Designing a minibinder against an Adf-1-like transcription factor

How do you cover a protein surface where greasy side chains sit among charged ones? Burying hydrocarbon pays, but taking water away from a charge is costly unless the binder offers it a partner. That is the problem posed by our target, transcription factor Adf-1-like from Liolophura japonica. Every structure and binding effect here is inferred by computation, not observed in an experiment.

The target sequence is MPGQWSTEEIKQLICEVEERPTLWNVLVDEYRDRVKKSDSWKQVAEALNKEQCEVEKKFHTLRTQYAAEVKAEEKRKSGSEGVVKKSKWQYMEALSFVGAGMKKRQGSSSEVGPLYAC

Our starting minibinder, 91 residues long, is STEDLRDELRRLMAELKSELAALKDGDARRQAYDYTMDLLFIEFFFEVDGDLTPRILRKFIAFLRRTAAEVRAIAARLRRERRRRRARRRQ

Backbone model:
Amino acid sequence: MPGQWSTEEIKQLICEVEERPTLWNVLVDEYRDRVKKSDSWKQVAEALNKEQCEVEKKFHTLRTQYAAEVKAEEKRKSGSEGVVKKSKWQYMEALSFVGAGMKKRQGSSSEVGPLYAC
Amino acid sequence: STEDLRDELRRLMAELKSELAALKDGDARRQAYDYTMDLLFIEFFFEVDGDLTPRILRKFIAFLRRTAAEVRAIAARLRRERRRRRARRRQ
């Protein structure tokens, strides 16, 4: 179905991007390498059989929603009721590499965490 | 100091956000979409805070300075295009 994203397509998109840190990790030198980044987006688009601009746009939407979900989750932890309400958004766990990867690199130079997991 | 670096990063983020919002042309906004997403994510890490080290703060500052230079190049191009349109008009 043209123009529509199924749950399975979104999961595949997240997986393909996670394997390519140049697409999401602002702290790696390659992030500003326009040729490498464009090639990586092209590979993702080919894997999903979609246009490059489509996959770029969709992932940026997902990244923005992820940041909002993390922010909302942090707000809920400010209570001292002993129960932490986790995000109900189905892609939260799959996208955790964006936050965890950047925090791990900030706190430890020897640890290679979920940046390469997919 | 670490707090000086945090103040500088805070200032850069505010300036860049203002410069991105000032881009009115639709093609320019589309070209700057990635810059807006990068700014949002650096703001996210700054808000979550924790133990941002001076090394990481300097990397964010350097990154946003380069982004700001690219945004200013877009703005300068738009100013040249506006001048060319006005020059084509006659009284």

The binder meets the target with its second and third helices. Each step makes several changes to the binder and is compared with the parent, the best design so far.

We begin with L40P, F45A and T67S, which come out behind in the prediction. In the parent, F45 on helix 2 rests against target G99, M102 and K103, while T67 on helix 3 hydrogen-bonds to target R32. The variant cannot be placed reliably. Proline may disrupt helix 2, but we cannot separate that from the other changes.

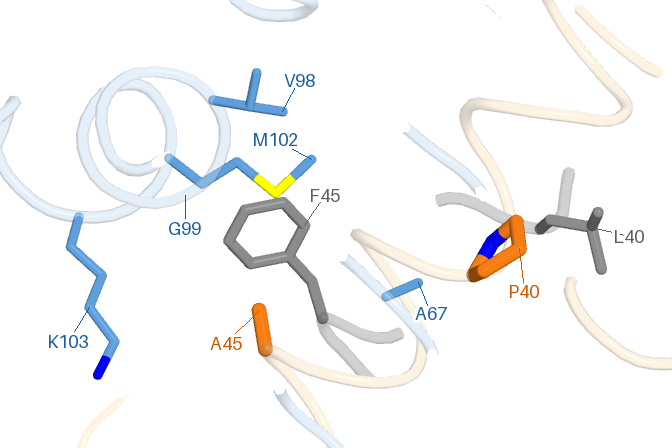
F45A and L40P near target A67, G99, M102 and K103, with old side chains gray, new ones orange and target residues blue. Dashes in these pictures mark polar contacts in a single prediction; only those that persist from model to model count as bonds in the text.

Next come L52Y, T53I and F63M, and predicted affinity decreases. The first two sit in a loop with no lasting target contact, whereas F63 lies against target V26, Y31 and R32. Losing that ring is a plausible cause, though there is no trustworthy binding geometry to check.

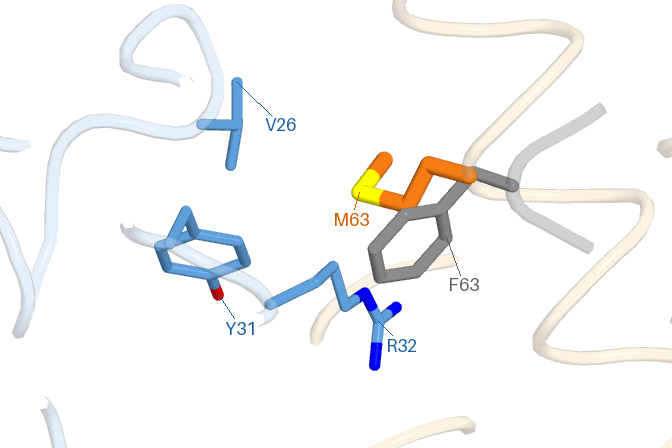
F63M beside target V26, Y31 and R32.

With F44Y, F45A and F63H, predicted affinity is essentially unchanged. Y44 keeps target V70 and adds G99 and A100, while A45 only grazes target M102. H63 still covers target V26 and Y31 and hydrogen-bonds to R32. The binder shifts, gaining a salt bridge from K59 to target D29 but losing one from D38 to target R63. Gains and losses seem to cancel, and the parent stays.

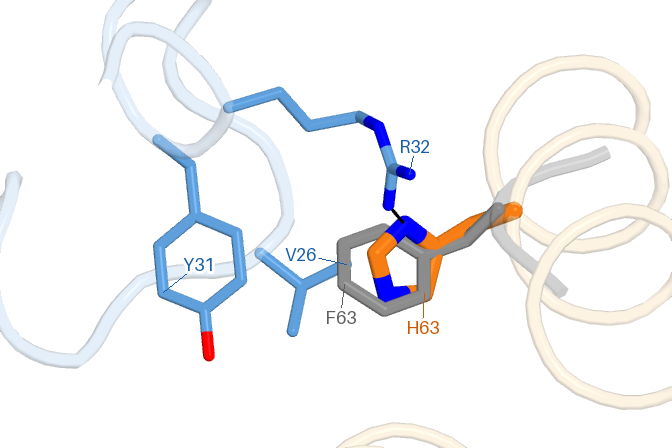
F63H with target V26, Y31 and R32.

Now take M37L, F45A and F60Y. This design comes out far ahead in the prediction and becomes the parent. On helix 2, M37 only brushes target H60, R63 and T64, but L37 settles against R63, whose side chain offers a stretch of hydrocarbon. On helix 3, Y60 reaches target V26 as well as L27. Binder F41 picks up target A67, and I42 picks up target V26. A45 gives up the old ring's contacts, so better packing elsewhere probably outweighs that loss.

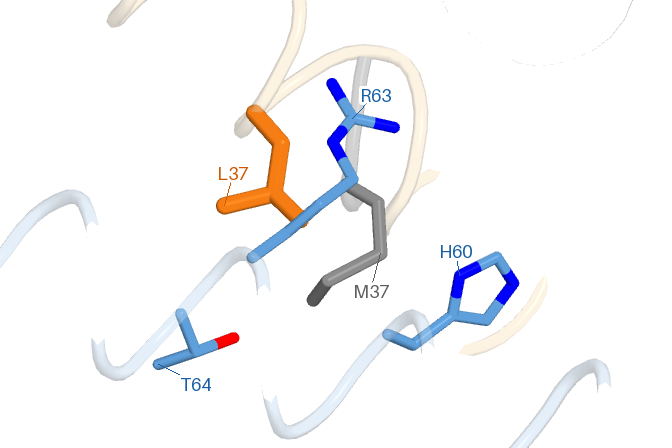
M37L near target H60, R63 and T64.

From here, L37T, F44D and D49M are predicted to impair binding. F44 lies across target V70, E74 and M102, and aspartate replaces that packing with a negative charge near E74, a likely repulsion. T37 still meets target R63, and loop position 49 stays peripheral. Binder Y60 also loses target V26.

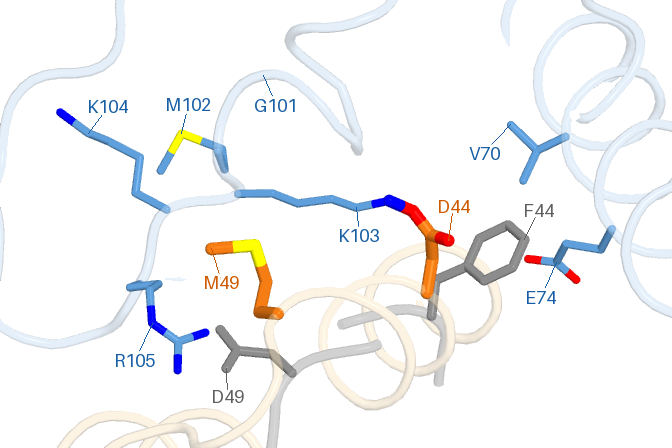
F44D and D49M near target V70, E74, M102 and K103.

The combination D49L, K59R and R66N comes out behind in the prediction. R59 keeps the packing on target L27, adding a hydrogen bond to its backbone and a salt bridge to target D29. L49 makes little contact. However, N66 hardly reaches target R32, and binder F63 and E70 lose their polar links to that arginine, which may cost more than R59 gains.

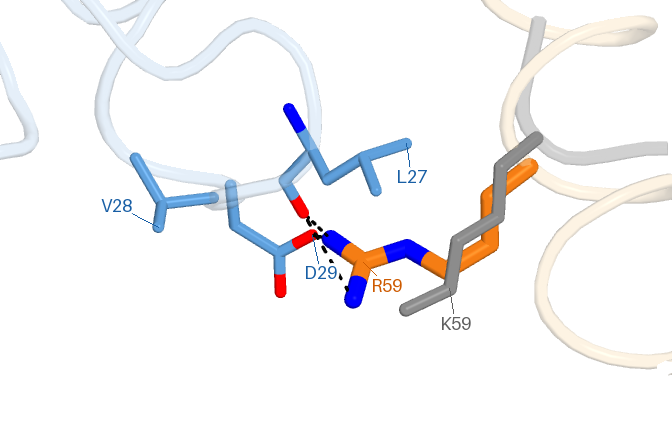
K59R beside target L27, V28 and D29.

What about L37K, D49R and F63L? Predicted affinity decreases sharply, and no dependable complex emerges. Lysine would put a positive charge where leucine meets target R63, R49 would put another near target K103, and L63 removes the ring beside target Y31. Any of these could contribute.

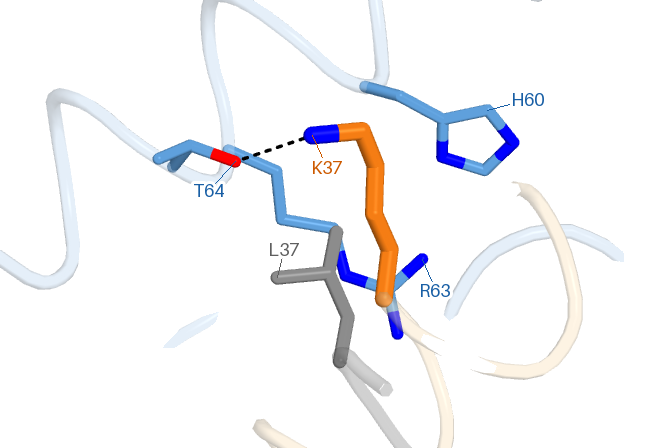
L37K with target H60, R63 and T64.

The next step, F41Y, K59Y and E70N, comes out far behind in the prediction. In the parent, F41 nestles among target Y66, A67 and V98, K59 leans on target L27, and E70 pairs with target R32. Burying a hydroxyl or removing that charge pair could hurt, but the variant's placement is too uncertain to tell.

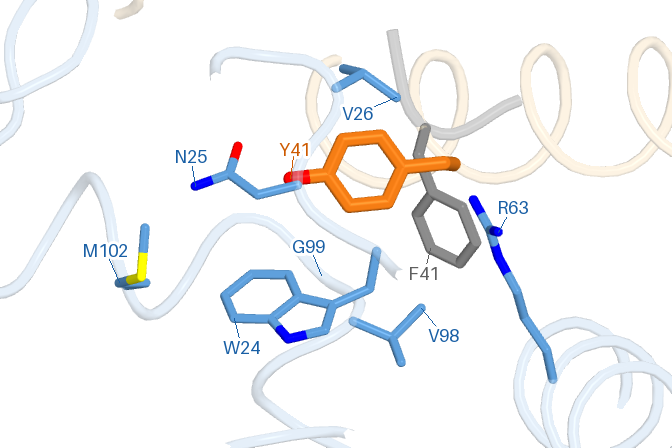
F41Y among target V26, R63, V98 and M102.

Together, Y33T, D34E and F63Q are predicted to impair binding greatly. T33 keeps target H60 but loses the hydrogen bond to T64. D34 links target H60 and R63, whereas the longer E34 pairs with target K37 instead. Q63 trades broad ring packing for a hydrogen bond to the backbone of target V26. The new polar contacts appear to be poor replacements.

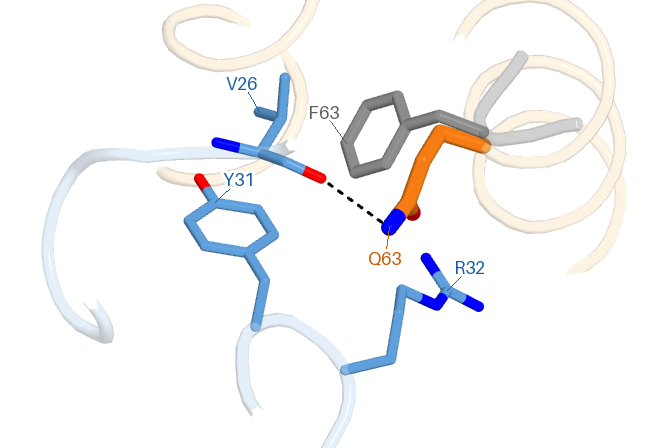
F63Q next to target V26, Y31 and R32.

With D51S, Y60H and R66L, predicted affinity decreases. Loop position 51 has no persistent contact either way, and L66 still rests on target R32 without the like charge. That points toward position 60, where tyrosine covers target V26 and L27 but the smaller histidine only skims V26 and M102.

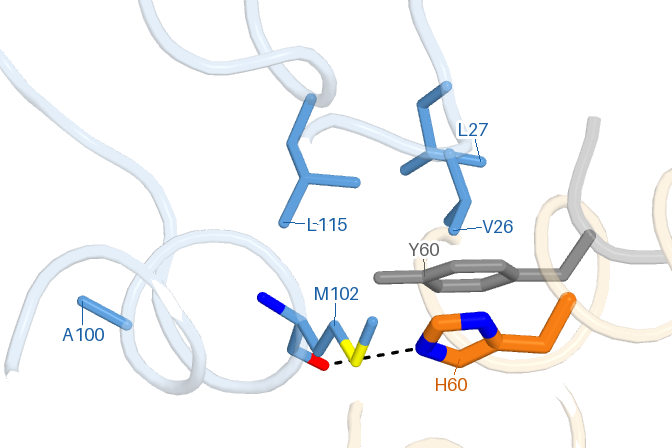
Y60H near target V26, L27 and M102.

Then come R55I, I56L and F63E, all on helix 3, and the design falls far behind in the prediction. Position 55 remains out of contact, and L56 draws back from target L27. E63 retains only target Y31, while binder T67 and E70 both lose target R32. A carboxylate seems a poor substitute for the ring, even with an arginine nearby.

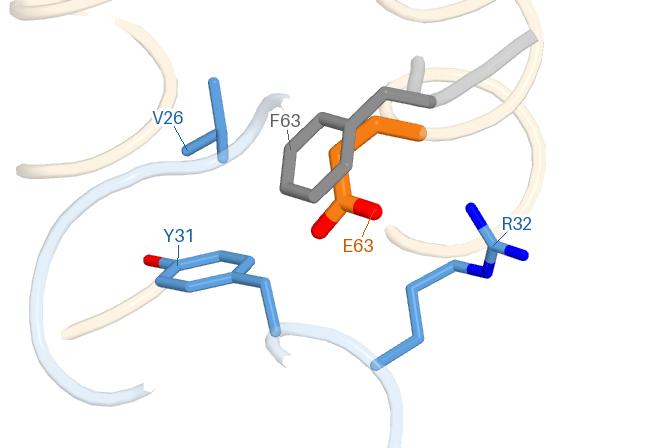
F63E alongside target V26, Y31 and R32.

Consider L40E, E47R and R66G, which are predicted to improve binding and are all carried forward. L40 packs against target A67 and K71, whereas E40 forms a salt bridge with that lysine. Position 47, previously without a steady partner, now pairs with target E74. Helix 2 thus complements charges of both signs along one target helix. G66 gives up packing but removes a positive charge beside target R32, and L37 gains target T64. Better charge matching is the likely shared explanation.

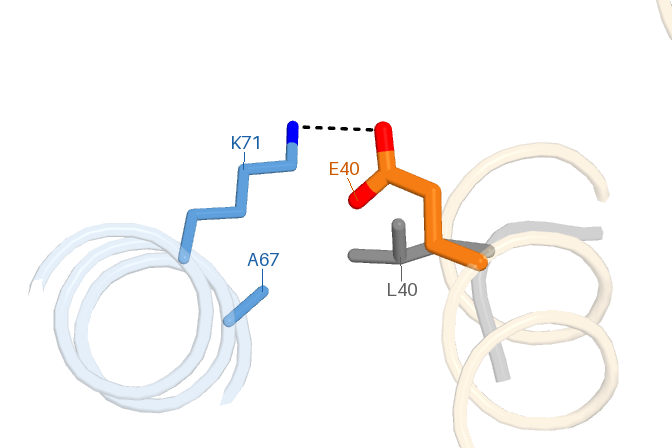
L40E with target A67 and K71.

On this parent, D38W, R55Y and F63V bring a large decrease in predicted affinity. D38 touches target V26, hydrogen-bonds to Y31 and forms a salt bridge with R63, a network that bulky, neutral tryptophan is unlikely to reproduce. V63 also removes the ring from target Y31, while position 55 has no stable contact to lose. No reliable arrangement is found for the variant.

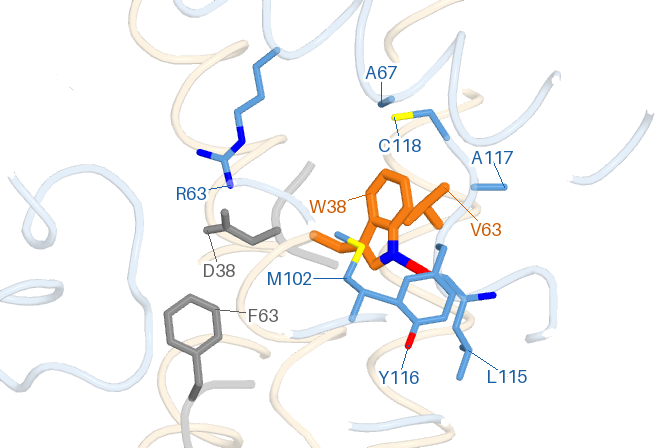
D38W and F63V, drawn with target R63, A67, M102 and Y116.

Y33K, R55K and Y60S come out behind in the prediction. K33 keeps the contact with target H60, and K55 stays off the interface. Serine, though, scarcely reaches target L27 and M102 and loses V26. As with histidine, position 60 seems to miss the larger ring.

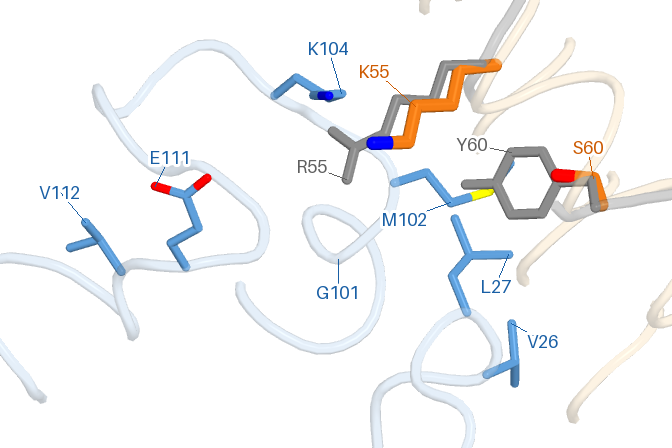
Y60S and R55K, shown with target V26, L27 and M102.

We turn to E40I, F41L and F63W, which are predicted to impair binding severely. I40 forfeits the salt bridge to target K71. L41 keeps target Y66, A67 and V98 but loses G99. W63 retains target V26 and a backbone hydrogen bond with R32, yet no longer lies on Y31. Hydrophobic character alone apparently cannot replace matched charge and shape.

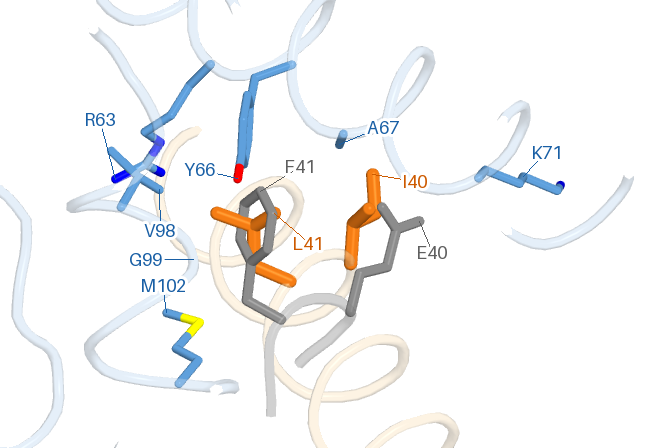
F41L and E40I near target Y66, A67, K71 and V98.

For D34L, A45V and T67Y, predicted affinity decreases steeply. L34 still touches target H60 but loses both the hydrogen bond to it and the salt bridge to R63. Y67 likewise exchanges a hydrogen bond for packing at target R32, and V45 finds no regular partner. The binder shifts, with F41 leaving target Y66 and A67, which suggests that the polar contacts help hold it in register.

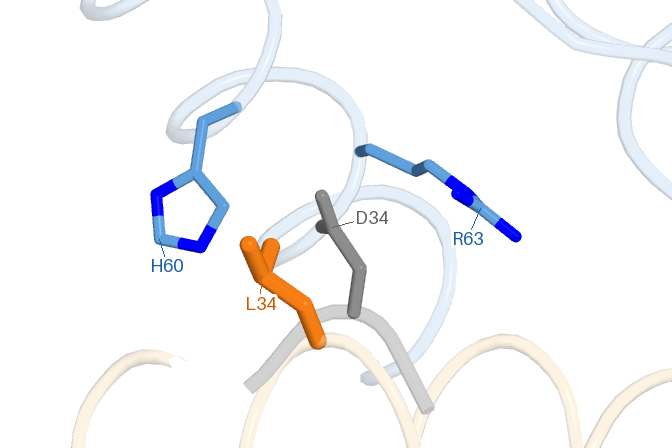
D34L beside target H60 and R63.

Now Y33D, A62K and E70D: these come out ahead in the prediction and are kept. Where A62 has no steady contact, K62 reaches target D29 in a salt bridge. E70 only grazes target R32 in this parent, but D70 pairs with it. D33 largely leaves target H60, and F41 gains target M102. Hydrogen bonding to target R32 passes from F63 and T67 to the backbone of G66. The new charge pairs plausibly account for the gain, though neither is tested alone.

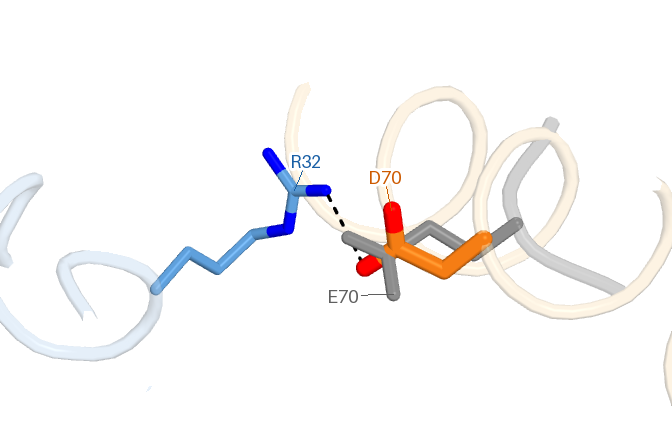
E70D with target R32.

On helix 2, D38V, A45I and V48Y are predicted to impair binding greatly, so the parent stays. Valine at 38 can neither hydrogen-bond to target Y31 nor pair with target R63, and it hardly reaches target V26. Position 45 trades target M102 for G101, while Y48 only skims target E74, much as V48 does target K103. The binder moves, with I42 losing target V26 and R47 losing its salt bridge to target E74. The missing aspartate network is a likely cause, though the two bulkier side chains may contribute.

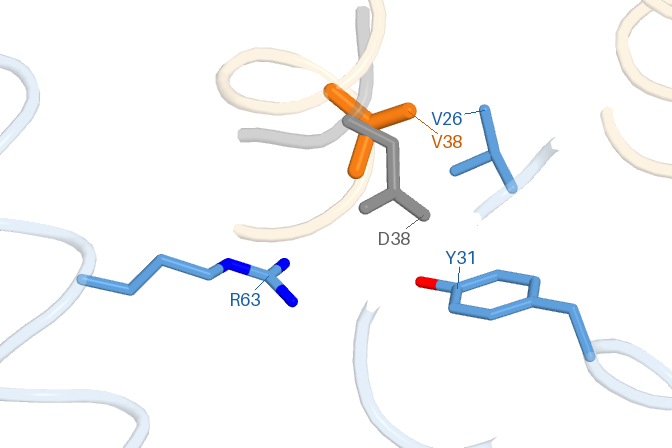
D38V beside target V26, Y31 and R63.

The parent we are left with is the best design overall, far ahead of the start in the prediction and with a confidently modelled interface. It carries Y33D, M37L, L40E, F45A, E47R, F60Y, A62K, R66G and E70D.

Its sequence is STEDLRDELRRLMAELKSELAALKDGDARRQADDYTLDLEFIEFAFRVDGDLTPRILRKYIKFLRGTAADVRAIAARLRRERRRRRARRRQ

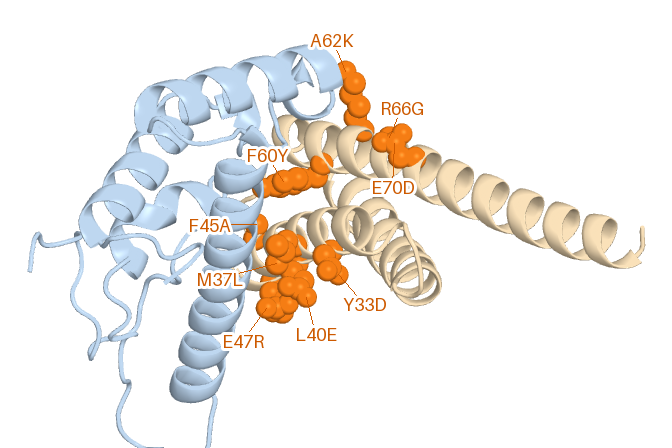
The whole final complex, with the target pale blue, the binder pale orange and side chains that differ from the start as orange spheres.

So what does this target want? Because the changes come in groups, each preference is an inference. The predictions favor a closely fitted, largely aromatic center. On helix 2, that means L37 against target R63 and T64, F41 among target Y66, A67 and V98, and F44 over target V70, with alanine sufficient at 45. On helix 3, it means Y60 over target V26 and L27, and a modestly sized ring at 63 against target V26 and Y31. Phenylalanine serves there, and histidine appears tolerable.

Around that center, the predictions favor short acids at binder positions 34 and 38, facing target H60, Y31 and R63. They also favor complementary charges: E40 for target K71, R47 for target E74, D49 for target K103, K62 for target D29 and D70 for target R32, with glycine nearby at 66. They argue against like charges facing each other, smaller side chains at 60, tryptophan or nonaromatic residues at 63, and hydrophobic replacements for the acids at 34, 38 and 40.